# Side-Chain Recognition Between a Minibinder and a Methyltransferase

The target is a class I SAM-dependent methyltransferase from Planctomycetaceae.

Target sequence: MNEYWEQRKDLNYYKQVNRWLQELTEYKSLIDVGSADTPVATFGEFESRTAINYLPFPQLGGVTCIQADWMETDLKADVITCLQVLEHFEADYLKRFVEKIFRSSRVAILSVPYLWPEGACEGHKQDPVNIQKFLQLTGREPERITIVKDGTRERLVSLFKGDL

Starting binder sequence: QKSLSYDEATEILELAKSPALIRFFIRLVRASDDEKEVVRLFKKLAAKPQEESEKIVKAAEDEESFEKLVEELKAQ

All structures and binding changes described here are computed predictions, not measurements.

## The binder's strands and helices

The first candidate changes binder isoleucine 12 to threonine, in the second strand, and predicted affinity improves. Neither side chain touches the target steadily, so any benefit is probably indirect. Elsewhere, binder Arg30 gains contact with target Leu135, and binder Glu35 a hydrogen bond to target Asn130. This candidate becomes the current lead.

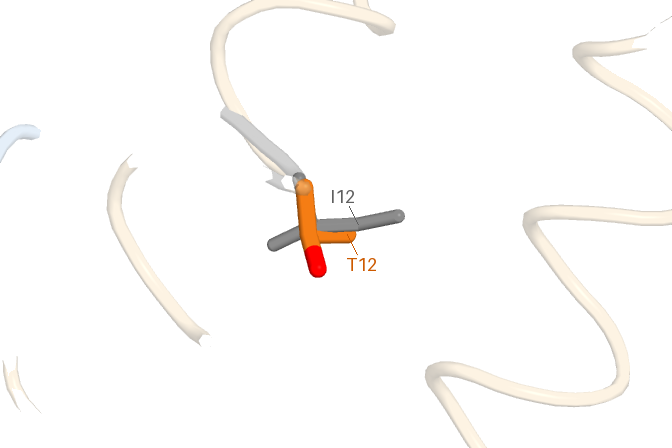
Isoleucine 12 to threonine, with the old side chain gray and the new one orange; target residues, blue in close-ups, are too distant to appear here. The close-ups each come from a single predicted structure, whose polar contacts are dashed; some don't hold up in repeat predictions, and the text doesn't count them.

Changing proline 19 to lysine, in the binder's first helix, brings a large predicted regression from the current lead. Proline has no steady partner, whereas lysine forms a salt bridge with target Glu143. The binder shifts, gaining backbone hydrogen bonds along its second strand but pulling its Ser3 away from target Leu115 and Asn130. Losing proline's rigidity may outweigh the new charge pair.

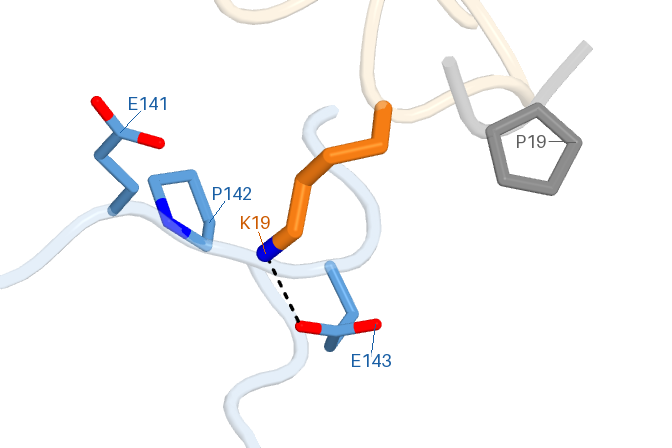
Proline 19 to lysine, beside target Glu141, Pro142 and Glu143.

With tyrosine 6 changed to isoleucine in the binder's first strand, computed affinity falls far below that of the current lead. Tyrosine lies against target Ile147, Val148, Lys149 and Glu154, a spread that a shorter, branched side chain probably cannot cover. The variant cannot be placed reliably on the target.

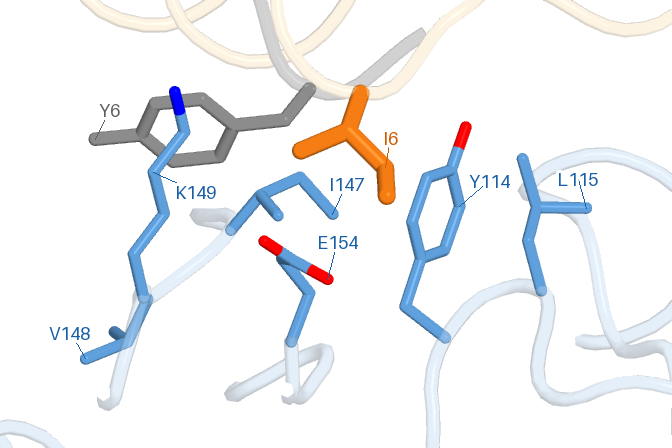
Tyrosine 6 to isoleucine, near target Ile147, Val148, Lys149 and Glu154.

When the binder combines serine 3 to lysine, in a loop, with glutamate 35 to tyrosine, in the second helix, predicted recognition is far poorer. Ser3 touches target Leu115 and hydrogen-bonds to Asn130, while Glu35 bonds to target Asn130 and the backbone of Ile131 and Gln132. Bulkier replacements may disrupt this polar network, but no dependable structure emerges, and neither substitution can be blamed alone.

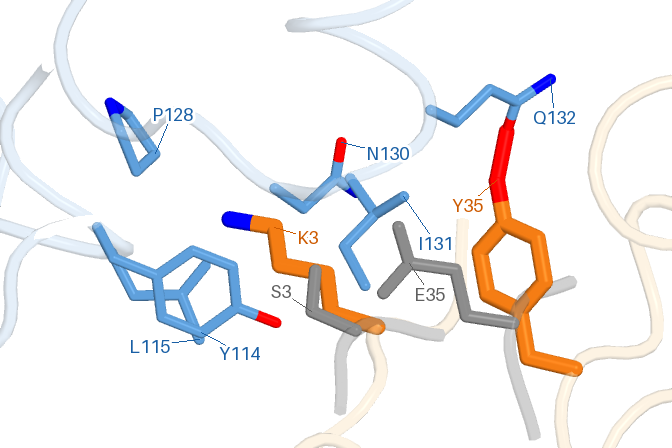
Serine 3 to lysine and glutamate 35 to tyrosine, around target Leu115, Asn130, Ile131 and Gln132.

The next candidate changes isoleucine 22 to valine and phenylalanine 25 to leucine in the binder's first helix, and is predicted to be strongly destabilizing for binding. Ile22 only grazes target Glu143 and Ile145; in a different pose, Val22 meets target Pro142, Glu143 and Arg144. Position 25 keeps its contact with target Ile131. Shrinking two hydrophobic side chains together may alter how the helix sits.

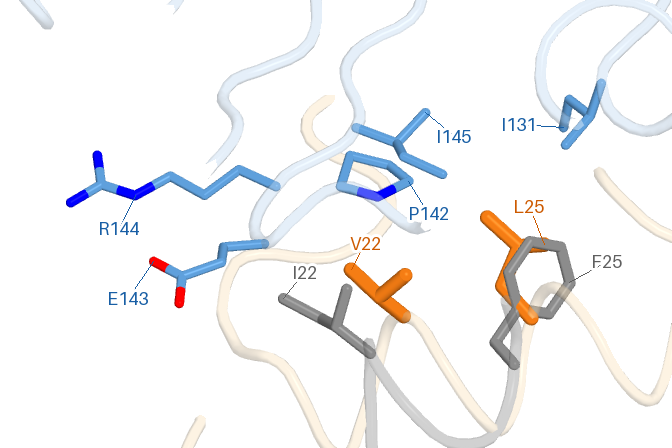
Isoleucine 22 to valine and phenylalanine 25 to leucine, with target Ile131 and Pro142 through Ile145.

A binder carrying leucine 13 to alanine and arginine 30 to tyrosine is expected to come out far behind the current lead. Strand position 13 loses its contact with target Ile145. Helix position 30 gives up target Leu135 and a salt bridge with Glu141, meeting Gln132 instead as the binder docks differently. Either the hydrophobic loss or the missing charge could be responsible.

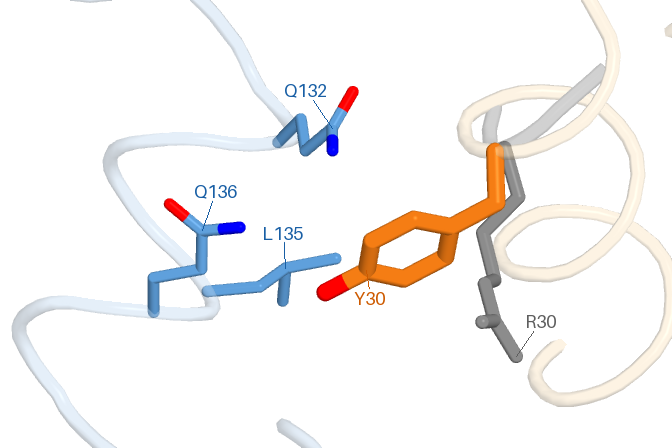
Arginine 30 to tyrosine, with the old binder laid onto the new pose near target Gln132, Leu135 and Gln136.

## Binder loops and the target surface around Gln132

For lysine 48 to leucine, in a binder loop, predicted affinity declines. Neither residue has a steady target partner, yet the pose shifts: binder Glu11 and Leu13 gain backbone bonds to target Lys149 and Ile147, while binder Ser3 loses its contacts. The contacts do not explain how this substitution causes the shift.

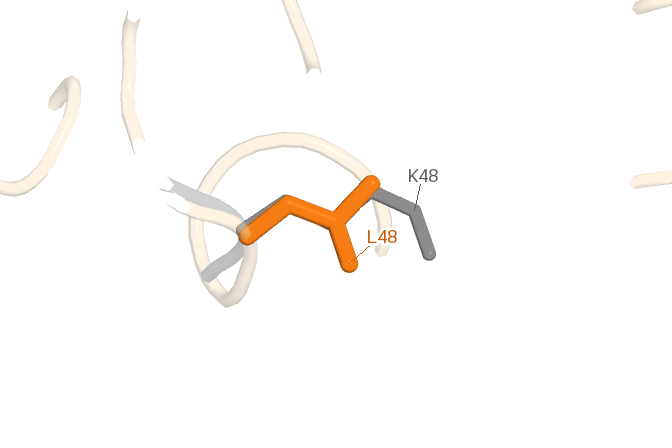
Lysine 48 to leucine, with the old binder laid onto the new pose and no target residue close enough to draw.

Aspartate 33 to glutamate, in the loop between the binder's helices, gives essentially no predicted change. Both acids only brush target Gln132, so the extra methylene group appears to find nothing useful. The current lead keeps aspartate.

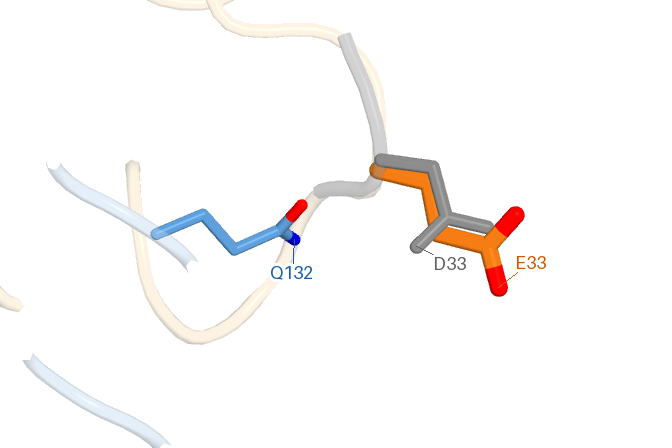
Aspartate 33 to glutamate, beside target Gln132.

With binder glutamate 35 changed to leucine, modelled affinity drops sharply relative to the current lead. Leucine touches target Gln132, but its side chain cannot reproduce the hydrogen bonds to Asn130 and the backbone of Ile131 and Gln132. Binder Val29 also loses target Ile131 and Leu135, suggesting that the carboxylate holds neighboring hydrophobic contacts in place.

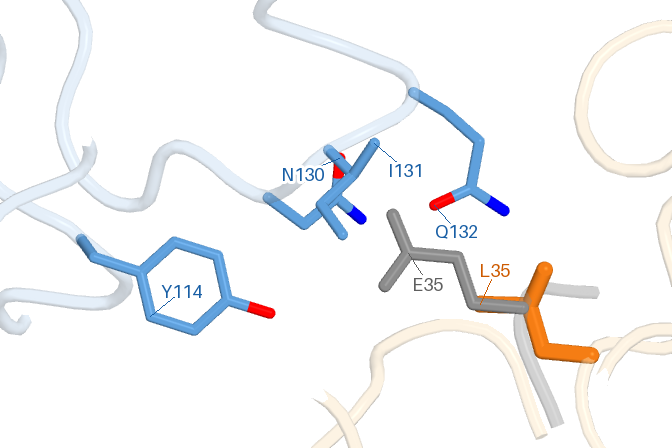
Glutamate 35 to leucine, among target Tyr114, Asn130, Ile131 and Gln132.

## The target strand and its flanks

With leucine 15 changed to isoleucine in the binder's second strand, predicted recognition improves over the current lead. Leucine has no steady contact, whereas Ile15 pairs its backbone with target Ile145. The pose shifts, binder Leu13 pairs with target Ile147, and binder Thr10 and Thr12 reach target Asn12 and Val148, respectively, as binder Ser3 lets go.

Isoleucine branches at its beta carbon and favors extended backbones, which may support this pairing. Similar bonds accompany the unfavorable substitutions at positions 19 and 48, however, so pairing alone does not ensure a gain. Ile15 joins Thr12 in the current lead.

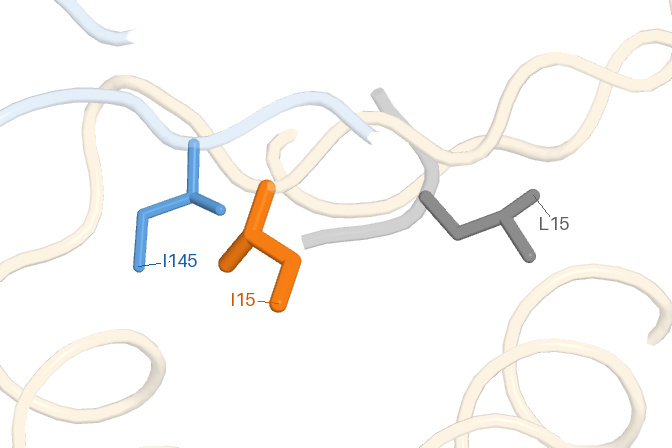
Leucine 15 to isoleucine, with the old binder laid onto the new pose beside target Ile145.

Changing binder leucine 13 to tryptophan together with alanine 16 to tyrosine is predicted to destabilize binding greatly. Trp13 rests against target Ile147 and makes a backbone hydrogen bond to Thr146, but the backbone pairing with Ile147 is gone. Loop position 16 still touches target Arg144. One or both rings may be too bulky for the paired strands.

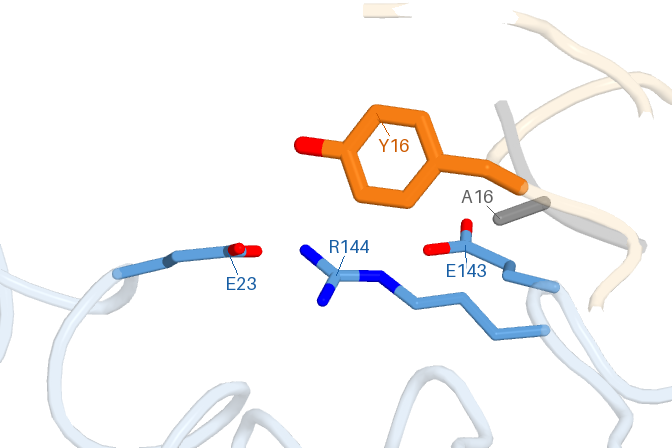
Alanine 16 to tyrosine, near target Glu23, Glu143 and Arg144.

A binder with alanine 16 to serine and phenylalanine 24 to leucine is expected to come out ahead of the current lead. Serine, small like alanine but polar, keeps the contact with target Arg144, and helix position 24 has no steady partner before or after. These contacts neither explain the gain nor assign it to one substitution. Both are carried forward.

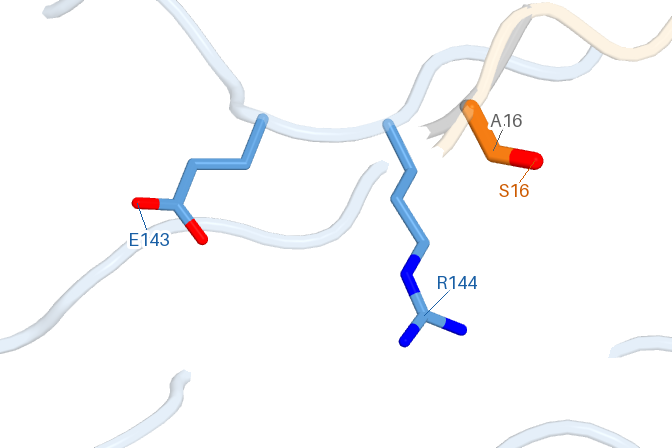
Alanine 16 to serine, beside target Glu143 and Arg144.

For serine 18 to asparagine, predicted affinity holds steady. Neither polar residue engages the target consistently from this binder loop, which probably accounts for the tolerance. Serine stays in the current lead.

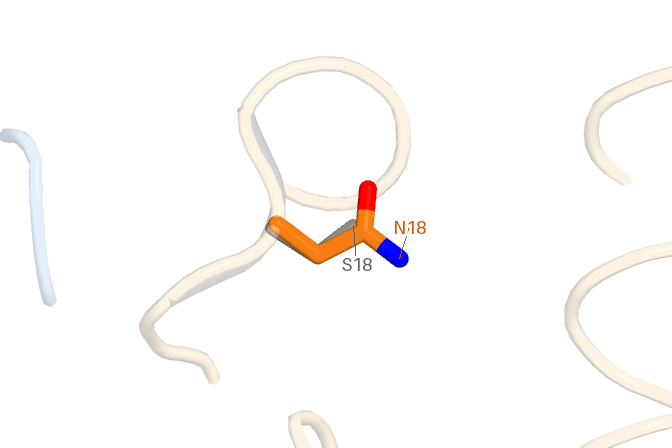
Serine 18 to asparagine, with no target residue near enough to show.

Glutamate 11 to arginine with valine 39 to isoleucine is a predicted regression for the binder. At strand position 11, a salt bridge with target Lys149 gives way to two positive charges close together. In the second helix, Ile39 keeps valine's contact with target Ile147 and adds Tyr114. Repulsion is a plausible cause, although the two effects are not separated.

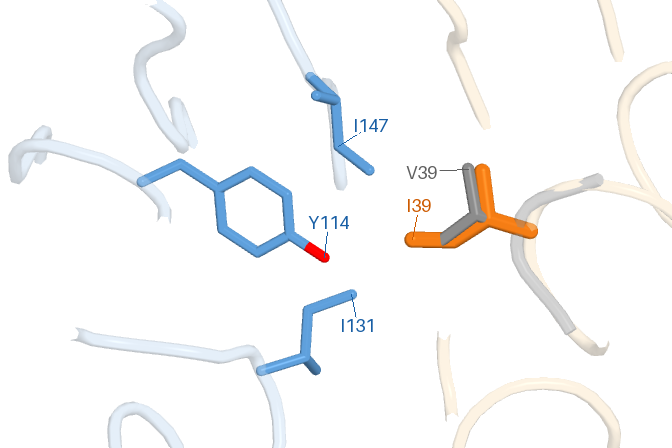
Valine 39 to isoleucine, with target Tyr114, Ile131 and Ile147.

With binder threonine 12 changed to phenylalanine, computed affinity decreases greatly. The ring retains target Val148 and reaches Asn12 and Gln16. However, binder Thr10 loses target Asn12, and binder Glu11 and Glu14 lose their salt bridges with target Lys149 and Arg19. The large side chain seems to win its contacts at its neighbors' expense.

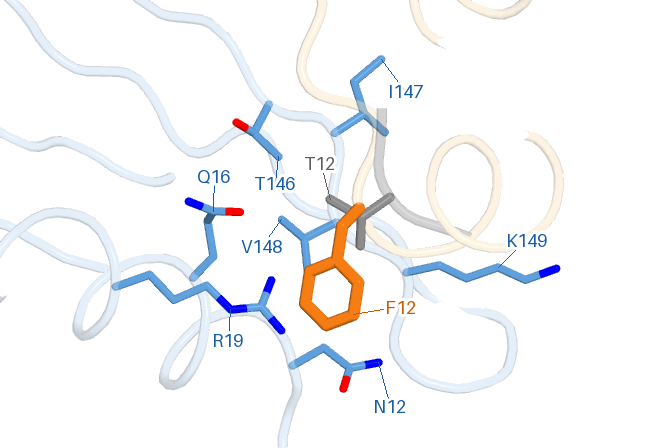
Threonine 12 to phenylalanine, near target Asn12, Gln16, Arg19, Val148 and Lys149.

## The target helices beside the strand

When the binder combines isoleucine 26 to threonine with glutamate 35 to glutamine, predicted recognition is poorer than in the current lead. Thr26, in the first helix, keeps target Leu135 and Glu141 and adds a hydrogen bond to the latter. Gln35 retains the bonds to the target backbone and adds one to Gln132, but loses the bond to Tyr114 and the packing against Ile131. The new bonds may not repay the loss of charge or hydrophobic surface.

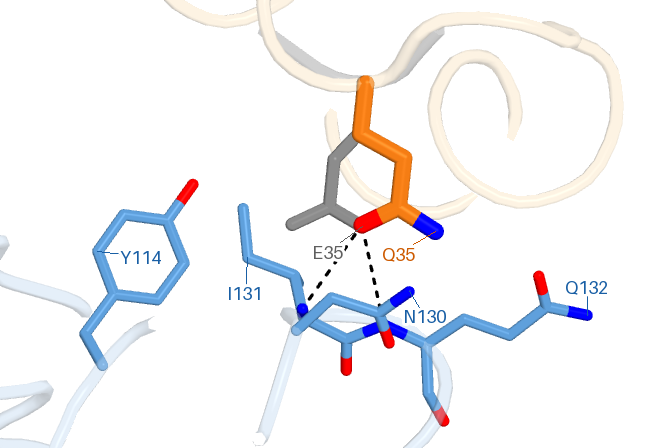
Glutamate 35 to glutamine, among target Tyr114, Asn130, Ile131 and Gln132.

Threonine 10 to serine, in the loop before the binder's second strand, is predicted to be about neutral for binding. Serine preserves the contact with target Asn12 and adds a backbone hydrogen bond to it, so threonine's methyl group appears dispensable. The substitution is not carried forward.

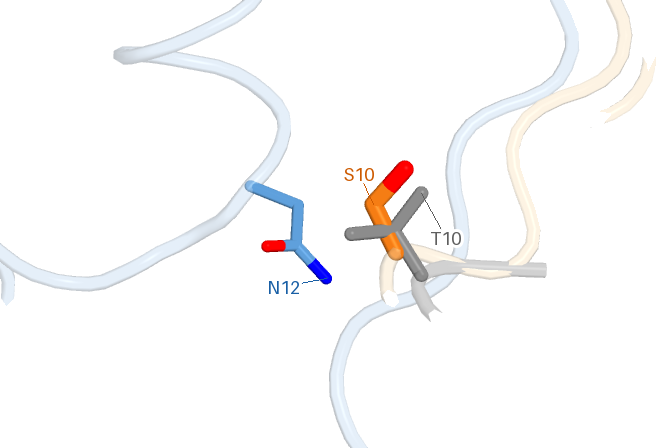
Threonine 10 to serine, beside target Asn12.

A binder with leucine 13 to threonine and isoleucine 26 to leucine is expected to fall far behind the current lead. Position 13 still pairs with target Ile147, and position 26 still meets target Leu135 and Glu141. Elsewhere, binder Glu11 and Glu14 lose their salt bridges, while binder Asp7 takes up target Arg19 and binder Thr10 reaches target Lys15. This rearrangement may be the cost, but it cannot be traced to either substitution.

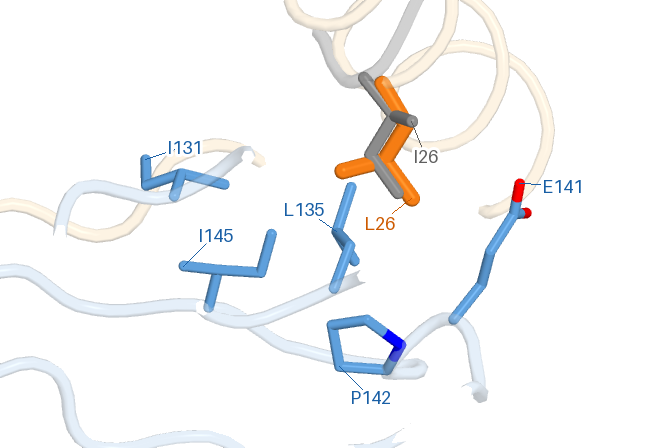
Isoleucine 26 to leucine, near target Ile131, Leu135, Glu141, Pro142 and Ile145.

## The interface as a whole

The best design carries isoleucine 12 to threonine, leucine 15 to isoleucine, alanine 16 to serine and phenylalanine 24 to leucine. It is predicted to bind far better than the starting binder, through a confidently modelled interface.

Final binder sequence: QKSLSYDEATETLEISKSPALIRLFIRLVRASDDEKEVVRLFKKLAAKPQEESEKIVKAAEDEESFEKLVEELKAQ

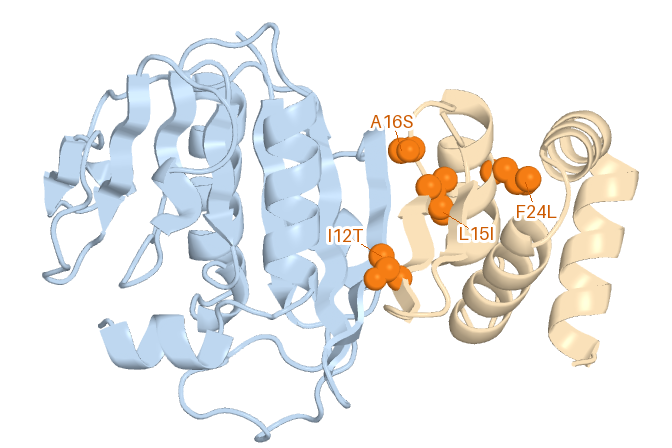
The final complex, with the target pale blue, the binder pale orange and the side chains that differ from the start as orange spheres.

The predictions favor a binder that lays one strand alongside the target's, pairing the backbones of binder Leu13 and Ile15 with target Ile147 and Ile145. They prefer isoleucine to leucine at position 15, and small, polar threonine to either hydrophobic residue tried at 12. Acidic side chains at binder positions 11 and 14 complement target Lys149 and Arg19. Leucine at 13 and a small residue at 16 are the safer choices, though both positions are varied only in double substitutions.

On the binder's helices, the favored design sets hydrophobic Ile22, Phe25, Ile26, Val29 and Val39 against the target surface around Ile131, Leu135, Ile145 and Ile147. Binder Arg30 supplies a positive charge for target Glu141, and glutamate is preferred at 35, where it bonds to target Tyr114 and the backbone of Ile131 and Gln132. Binder Tyr6 matters in the early pose, although it is not among the final contacts.

The predictions argue against large aromatic residues in the paired strand, a hydrophobic replacement for Glu35 and, less certainly, a positive charge facing target Lys149. Even binder residues without steady target contacts, such as Pro19 and Lys48, call for caution, because replacing them can shift the whole pose.